# Mutating a minibinder against an Araneus ventricosus DUF7041 domain-containing protein

Target, the DUF7041 domain-containing protein: MDKEIKTEFEISRVAFRPPPFSEHDPDIWFAHIESQFSGAGISEDSTKYHALVSALDSRILSQARDIVLAPPRDDAYTALKERIISLFSQSENA

Starting binder: SLRAAFEEKKALAEEYRDSDDVQFMFFVLKSTYDAWMAKGGKDPILEQNARTQIPMFLATVAAQ

Co-folded model of the target and the binder:
């Protein structure tokens, strides 16, 4: 019944504070925020998704508008992450 | 409270119903708020996410 009581303390103002999104190094930026998820106890897909949305500004969110308006039920975080990486990680040498 | 803040932002969004940008950012806030409510209004991380999105929404309104 009460095993989920882990984090009223996690409402504190510094529980999740990502740096500004790094368009040049999105992979490193995601590694950073995923480290913060672990430190803040954020593990559920829905919670990670909304945290990711909160970490991006409106300019970037608008470029993934289709996902934001209709997120996948089970993999919303992964879908948004992959879209953002695709938008800004175009450094492949073909 | 987050409930009171959300209701204020909802009313504000209605004043900007013709702004696609405001409606999009309100949808973002509402999506997080609804997830928080679905967890009984007790998930501290979803509450923080929603509270972080309020200034983002307000900045969008201010840019109109």
């Amino acid at each position: 019944m009460d095993k989920e009581i882990k984090t009223e303390f996690e409402i504190s103002r510094v529980a999740f504070r990502p740096p500004p999104f790094s368009e040049h190094d999105p992979d490193i930026w995601f590694a950073h925020i995923e480290s913060q998820f672990s430190g803040a106890g954020i593990s559920e897909d829905s919670t990670k998704y909304h945290a990711l949305v909160s970490a991006l500004d409106s300019r970037i969110l608008s470029q993934a508008r289709d996902i934001v308006l209709a997120p996948p039920r089970d993999d919303a975080y992964t879908a948004l992450k992959e879209r953002i990486i695709s938008l800004f990680s175009q450094s492949e040498n073909a | 409270s987050l409930r009171a803040a959300f209701e204020e932002k909802k009313a504000l969004a209605e004043e900007y119903r013709d702004s696609d940008d405001v409606q999009f950012m309100f949808f973002v806030l509402k999506s997080t708020y609804d997830a928080w409510m679905a967890k009984g209004g007790k998930d501290p991380i979803l509450e923080q996410n929603a509270r972080t999105q309020i200034p983002m929404f307000l900045a969008t309104v201010a840019a109109q």

All structures and binding changes here are computed predictions, not laboratory measurements.

## F24V

What does F24V do to the starting binder's affinity for the target?

Result: It sharply lowers predicted affinity. Phe24, on binder helix 2, rests against target Leu61, Ser62, Arg65, Val68 and Leu69, whereas the mutant cannot be placed reliably. Valine is probably too short to cover this largely hydrophobic patch. The starting design remains the incumbent, the best so far.

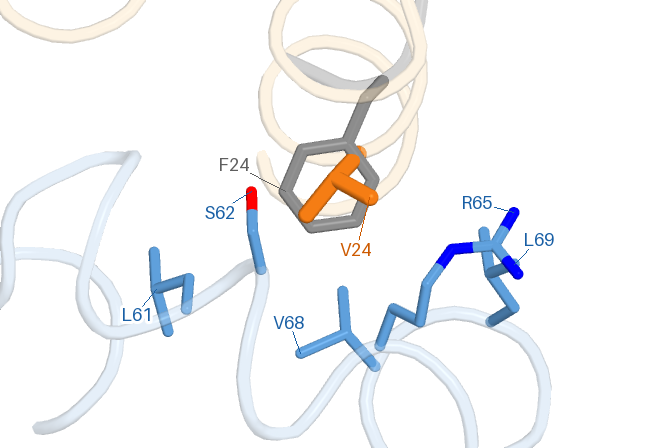
F24V beside target Leu61, Ser62, Arg65, Val68 and Leu69, with the old side chain gray, the new one orange and target residues blue. Throughout, dashed lines are the polar contacts of just the one model drawn; the text counts only contacts that most of the models share.

## F24M

Does F24M make this a weaker binder?

Result: No, predicted binding is about the same. Methionine reaches the same target residues as phenylalanine, and binder Phe27 gains contact with target Val68. A long, flexible hydrophobic chain can apparently replace the ring, but without a clear advantage, the incumbent stays.

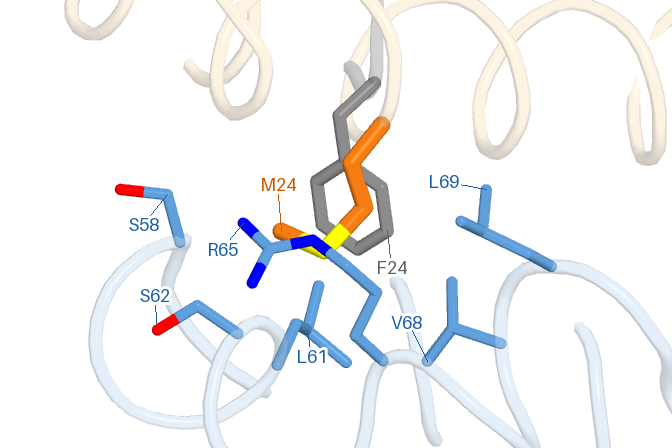
F24M among target Leu61, Ser62, Arg65, Val68 and Leu69.

## F27H

Does F27H compromise recognition of the target?

Result: No, predicted recognition improves. On binder helix 2, Phe27 leans on target Leu69. Histidine keeps that contact, touches target Val68 and hydrogen-bonds to its backbone. Its polar ring probably helps by satisfying a backbone group beside the hydrophobic side chains. F27H is carried forward in the new incumbent.

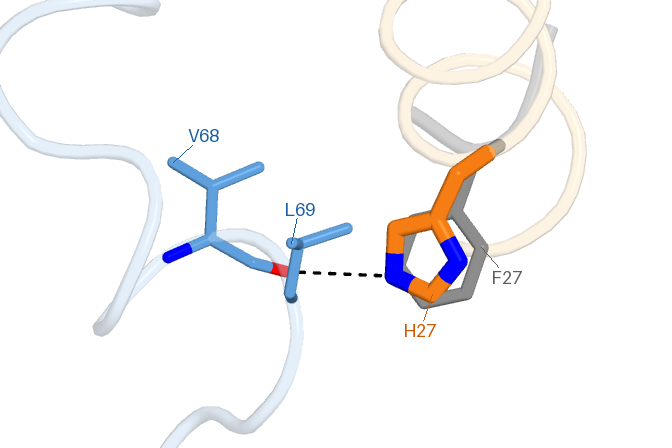
F27H next to target Val68 and Leu69.

## F24I and A35S

Do F24I and A35S disrupt association with the target?

Result: Yes, predicted association is severely disrupted, with no dependable bound arrangement. Isoleucine branches near the backbone, like valine, and may fit poorly against target Leu61 and Val68. Serine adds polarity where binder Ala35, also on helix 2, meets target His50. Either mutation could be responsible.

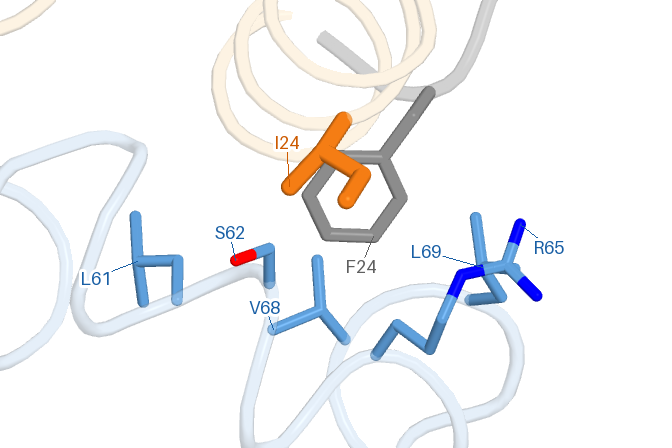
F24I facing target Leu61, Arg65, Val68 and Leu69.

## M25T and P44K

Would the mutant with M25T and P44K be preferred over the incumbent for engaging the target?

Result: No, the incumbent is predicted to bind far better. Met25 on binder helix 2 lies against target Ser58, which the shorter threonine only grazes. Position 44 on helix 3 makes no lasting target contact as proline or lysine. Binder Met56 now reaches Ser58, but binder Asp20 loses its backbone hydrogen bond to target Arg65, and binder Asn49 leaves target His50. The effects of the two mutations cannot be separated.

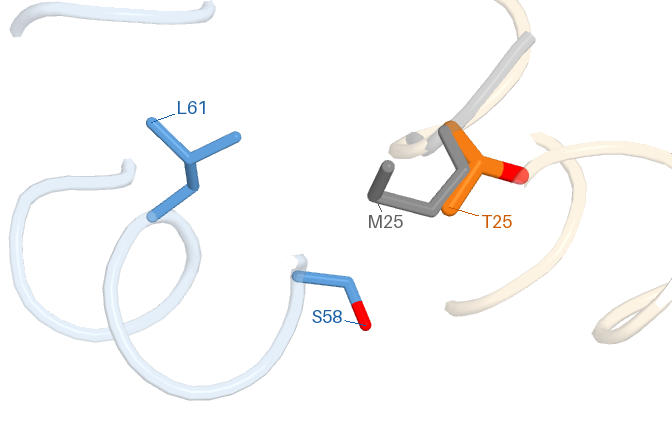
M25T near target Ser58 and Leu61.

## F24L and M56E

How do F24L and M56E affect affinity for the target?

Result: Predicted affinity decreases. Leucine keeps the partners of binder Phe24. On binder helix 3, Met56 contacts target Asp57, while glutamate only brushes it and neighboring Leu56. Repulsion between the acids may outweigh gains elsewhere, including a salt bridge from binder Asp21 to target Arg65, although leucine could also contribute to the decline.

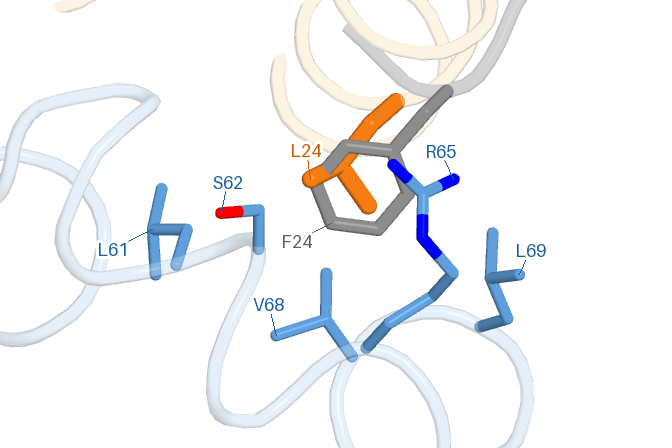
F24L beside target Leu61, Arg65, Val68 and Leu69.

## H27L

What does H27L do to affinity for the target?

Result: It greatly lowers predicted affinity, leaving no trustworthy complex. Leucine's side chain cannot reproduce the hydrogen bond from binder His27 to the target Val68 backbone. Since phenylalanine also lacks that bond yet supports a modelled complex, a flat ring may matter too.

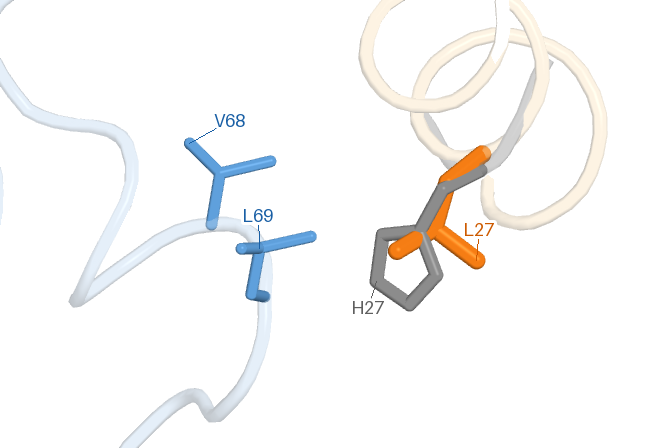
H27L alongside target Val68 and Leu69.

## A35V

Does A35V make this a weaker binder?

Result: Yes, it is predicted to be weaker. Both alanine and valine touch target His50, so the contacts do not explain the decline. Valine's extra bulk or lower helix propensity may suit this helix 2 position less well.

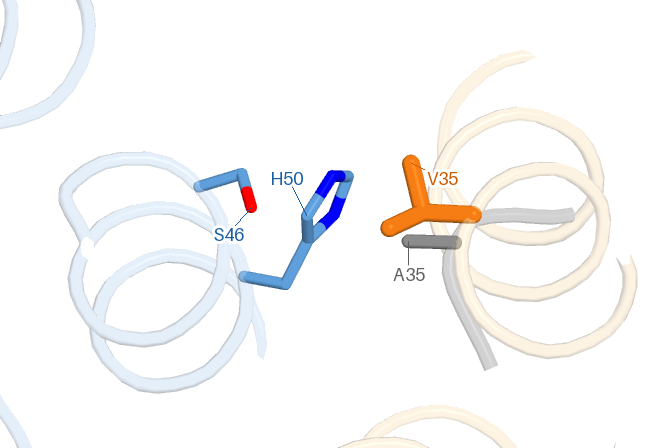
A35V near target Ser46 and His50.

## N49K

Does N49K compromise recognition of the target?

Result: Yes, predicted recognition is badly compromised. Asn49 on binder helix 3 nestles against target His50, Ala51 and Ser54, with its backbone hydrogen-bonded to Ser54. The mutant has no reliable placement, possibly because a long, charged side chain is hard to accommodate in this close-fitting spot.

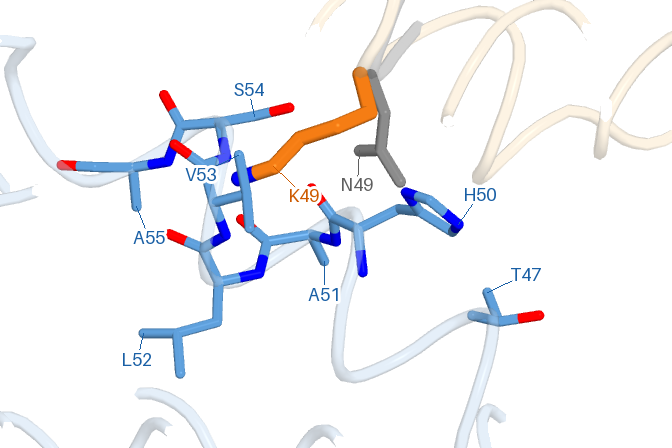
N49K overlaid on the incumbent's pose, near target Thr47, His50, Ala51 and Ser54.

## T32L

Does T32L disrupt association with the target?

Result: Yes, predicted association suffers. Thr32 on binder helix 2 hydrogen-bonds to target His50. Leucine touches His50 and target Ser54 but lacks the hydroxyl for that bond, and binder Leu46 and Asn49 also lose contact with His50. Binder Gln53 gains hydrogen bonds to the target backbone, which apparently do not make up for these losses.

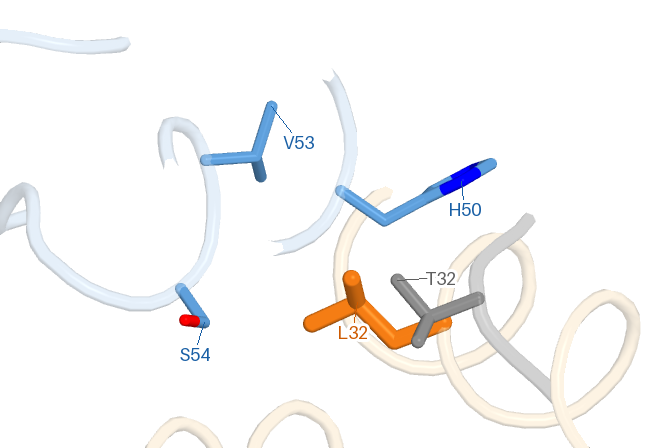
T32L beside target His50, Val53 and Ser54.

## K39N and N49T

Would the mutant with K39N and N49T be preferred over the incumbent?

Result: No, the incumbent is expected to bind better. Lys39 on binder helix 2 forms a salt bridge with target Glu44, while the short, neutral asparagine finds no stable partner. At binder position 49, threonine keeps target His50 and Ser54 but loses Ala51 and the backbone hydrogen bond. Binder Gln53 also loses its bond to Ser54. Both mutations plausibly contribute.

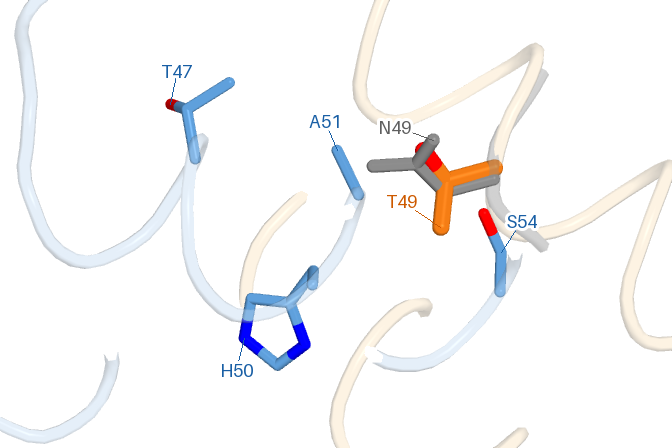
N49T among target Thr47, His50, Ala51 and Ser54.

## D21R and F24W

What is the effect of D21R and F24W on affinity?

Result: Predicted affinity falls steeply, and no convincing complex emerges. Asp21 on binder helix 2 lies just within reach of target Arg65, so arginine could bring like charges together. Tryptophan may also overfill the space binder Phe24 occupies. Neither explanation is tested alone.

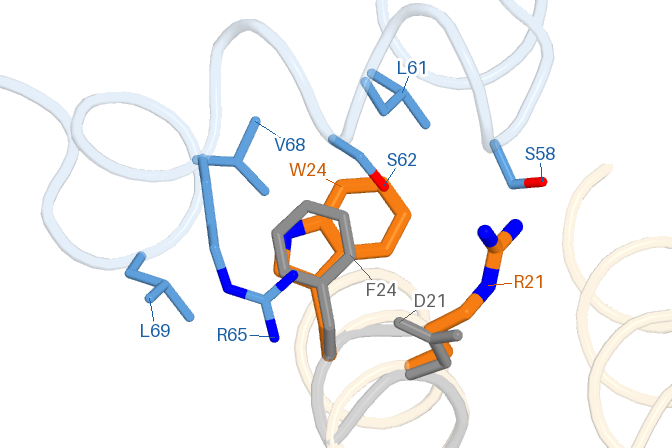
F24W and D21R overlaid on the incumbent's pose, near target Leu61, Ser62, Arg65 and Leu69.

## F24Q and H27V

What do F24Q and H27V do to affinity for the target?

Result: They lower predicted affinity drastically, and the binder's placement becomes uncertain. Glutamine resembles the tolerated methionine in length but offers a polar amide to the target's hydrophobic patch. Valine removes the ring that hydrogen-bonds to target Val68. Either change could account for the loss.

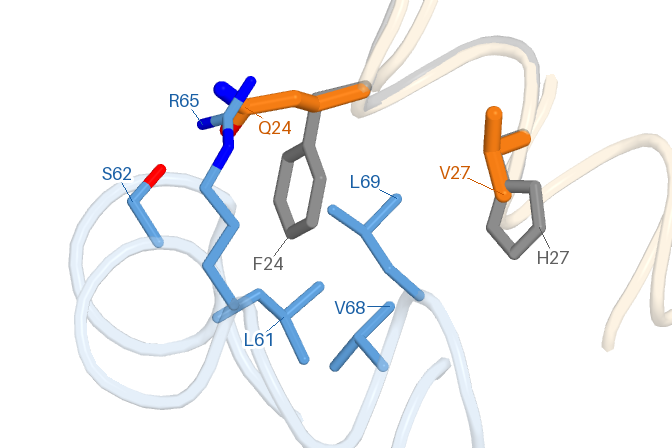
F24Q and H27V overlaid on the incumbent's pose, facing target Leu61, Arg65, Val68 and Leu69.

## K39L

Does K39L make this a weaker binder?

Result: Yes, modelled binding is weaker. Leucine trades the salt bridge with target Glu44 for contact with target Ile42, and the binder shifts. Binder Ser31 replaces Thr32 in hydrogen-bonding to target His50, and binder Asp21 pairs with target Arg65, but binder Phe24 and Met25 lose target Leu69 and Ser58, respectively. Lysine's charge pair may help hold helix 2 in register.

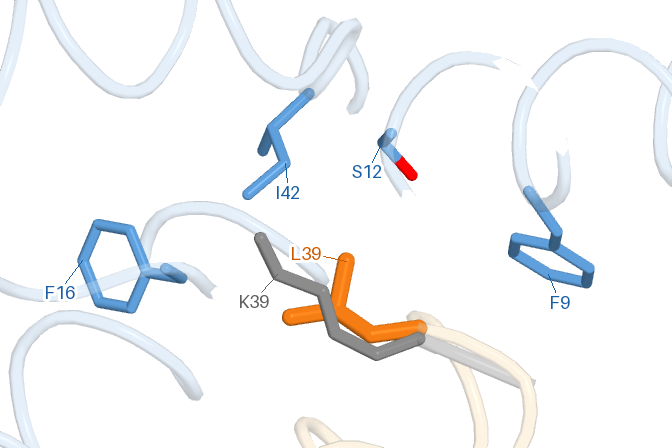
K39L with the old binder overlaid on the new pose, near target Phe9, Ser12, Phe16 and Ile42.

## H27W and P44Y

Do H27W and P44Y compromise recognition of the target?

Result: Yes, predicted recognition declines. Tryptophan preserves histidine's contacts with target Val68 and Leu69, including the hydrogen bond, and binder position 44 still has no consistent partner. Binder Asp20, however, loses its backbone bond to target Arg65. The larger ring may nudge helix 2, or replacing proline may alter helix 3.

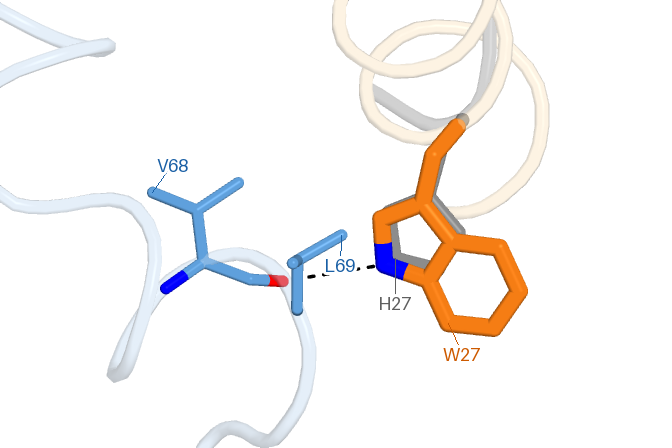
H27W against target Val68 and Leu69.

## D20N and H27Y

Do D20N and H27Y disrupt association with the target?

Result: Yes, predicted association is strongly disrupted, with no well-defined binding mode. Asp20 on binder helix 2 bonds to target Arg65 through its backbone, which asparagine retains, but the lost negative charge could matter. Tyrosine's hydroxyl may extend too far to bond to target Val68 as histidine does. The cause remains unresolved.

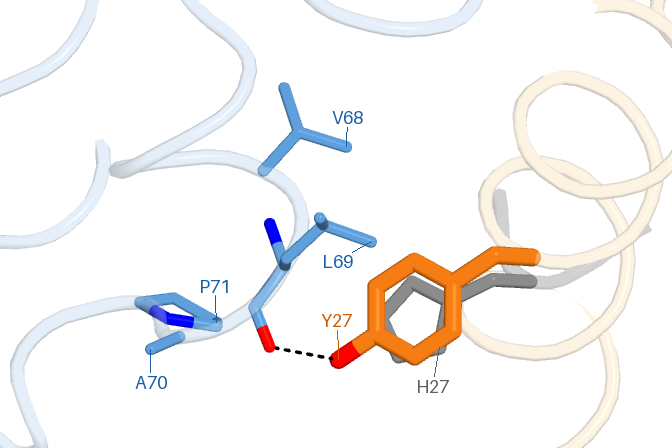
H27Y near target Val68, Leu69, Ala70 and Pro71.

## D20Y and F24Y

Would the mutant with D20Y and F24Y be preferred over the incumbent?

Result: No, the incumbent is predicted to bind much better, and the mutant has no secure placement. At binder position 24, tyrosine adds a hydroxyl that may be costly to bury among hydrophobic target residues. At position 20, it replaces a small acid near target Arg65 with a bulky ring, which could also hurt.

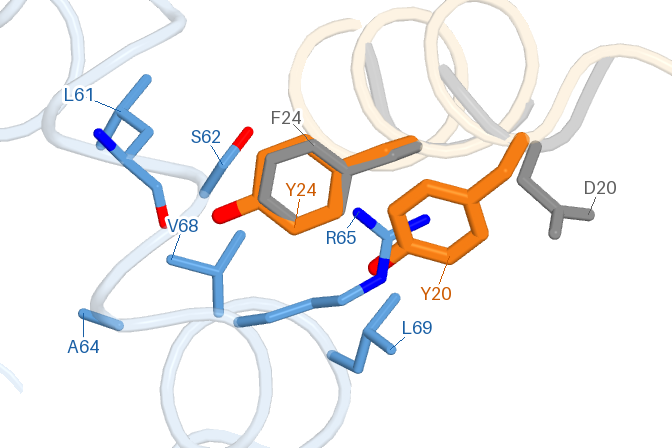
F24Y and D20Y overlaid on the incumbent's pose, beside target Leu61, Arg65, Val68 and Leu69.

## T32R and Q48N

How do T32R and Q48N affect affinity for the target?

Result: Computed affinity decreases greatly, without a credible complex. Arginine may crowd target His50, the hydrogen-bond partner of binder Thr32. On binder helix 3, Gln48 bonds to the backbone of target Phe16, which the shorter asparagine may not reach. Their individual costs are unknown.

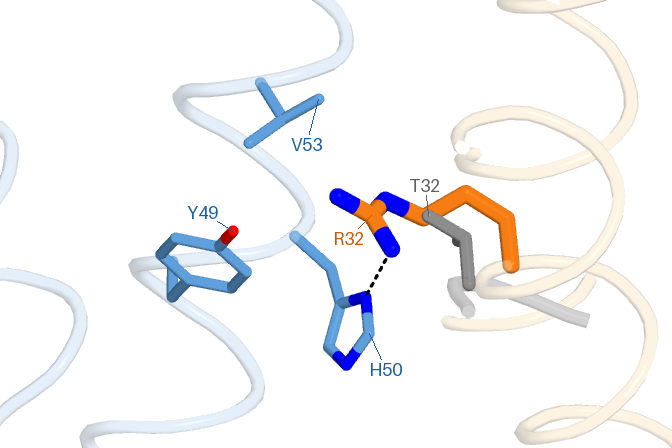
T32R next to target Tyr49, His50 and Val53.

## M37I and N49L

What do M37I and N49L do to affinity for the target?

Result: They greatly raise predicted affinity. Binder Leu49 keeps target His50 and Ala51 and the backbone bond to Ser54, while trading close packing against Ser54 for target Phe16. Binder Val28 gains target Val53, although binder Ile45 and Met56 lose target Thr47 and Asp57, respectively.

Position 37 on binder helix 2 has no persistent target contact before or after. Hydrophobic contact between leucine and the Phe16 ring is therefore a plausible explanation, but neither mutation is isolated. Both are carried forward.

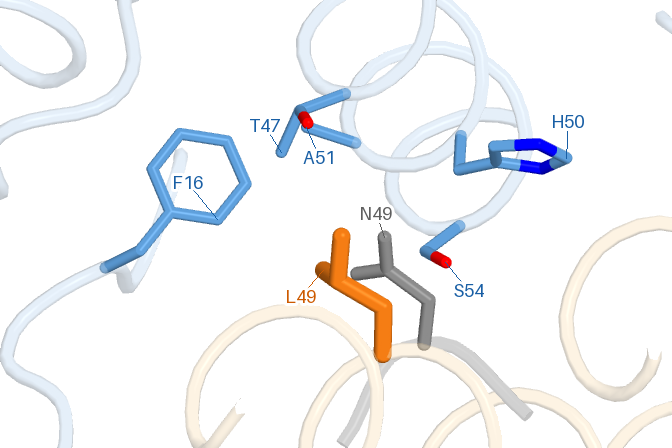
N49L among target Phe16, Thr47, His50, Ala51 and Ser54.

## The final design and what the predictions favor

The best design carries F27H, M37I and N49L. It has a confidently modelled interface and is predicted to bind far better than the start.

Final binder: SLRAAFEEKKALAEEYRDSDDVQFMFHVLKSTYDAWIAKGGKDPILEQLARTQIPMFLATVAAQ

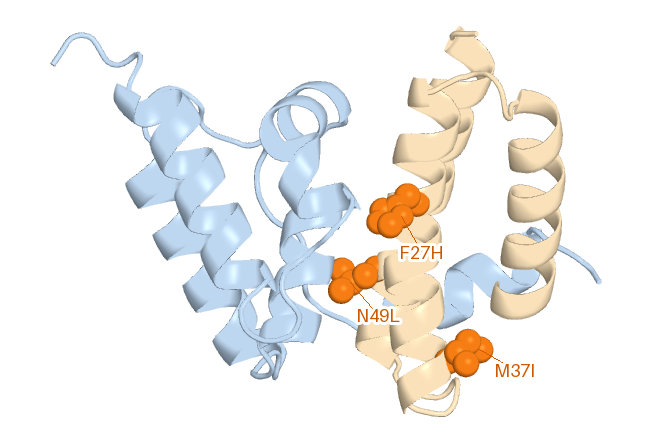
The final complex, with the target pale blue, the binder pale orange and the side chains from F27H, M37I and N49L as orange spheres.

On binder helix 2, the predictions favor phenylalanine or methionine at position 24 to cover the target patch around Leu61, Val68 and Leu69. Histidine at 27 supplies a compact ring that hydrogen-bonds to the adjoining target backbone. Small side chains suit target His50, with a hydrogen-bonding threonine at binder position 32 and alanine at 35, while lysine at 39 complements target Glu44. Binder Asp20 and Met25 are worth retaining opposite target Arg65 and Ser58, though the evidence comes only from double mutants.

On helix 3, the favored design has leucine at 49 against target Phe16, His50 and Ala51, a choice tested only together with M37I. Around it, binder Ile45 and Gln48 meet target Val14, and binder Gln53 hydrogen-bonds to target Ser54.

The predictions argue against valine at binder positions 24 or 35, lysine at 49, and leucine in place of the polar side chains at 27, 32 or 39. Less directly, double mutants caution against polar or oversized residues at 24 and against like charges facing target Asp57 or Arg65. Added hydrophobic contact appears useful here when it preserves the existing hydrogen bonds at binder positions 27 and 32 and the salt bridge at 39.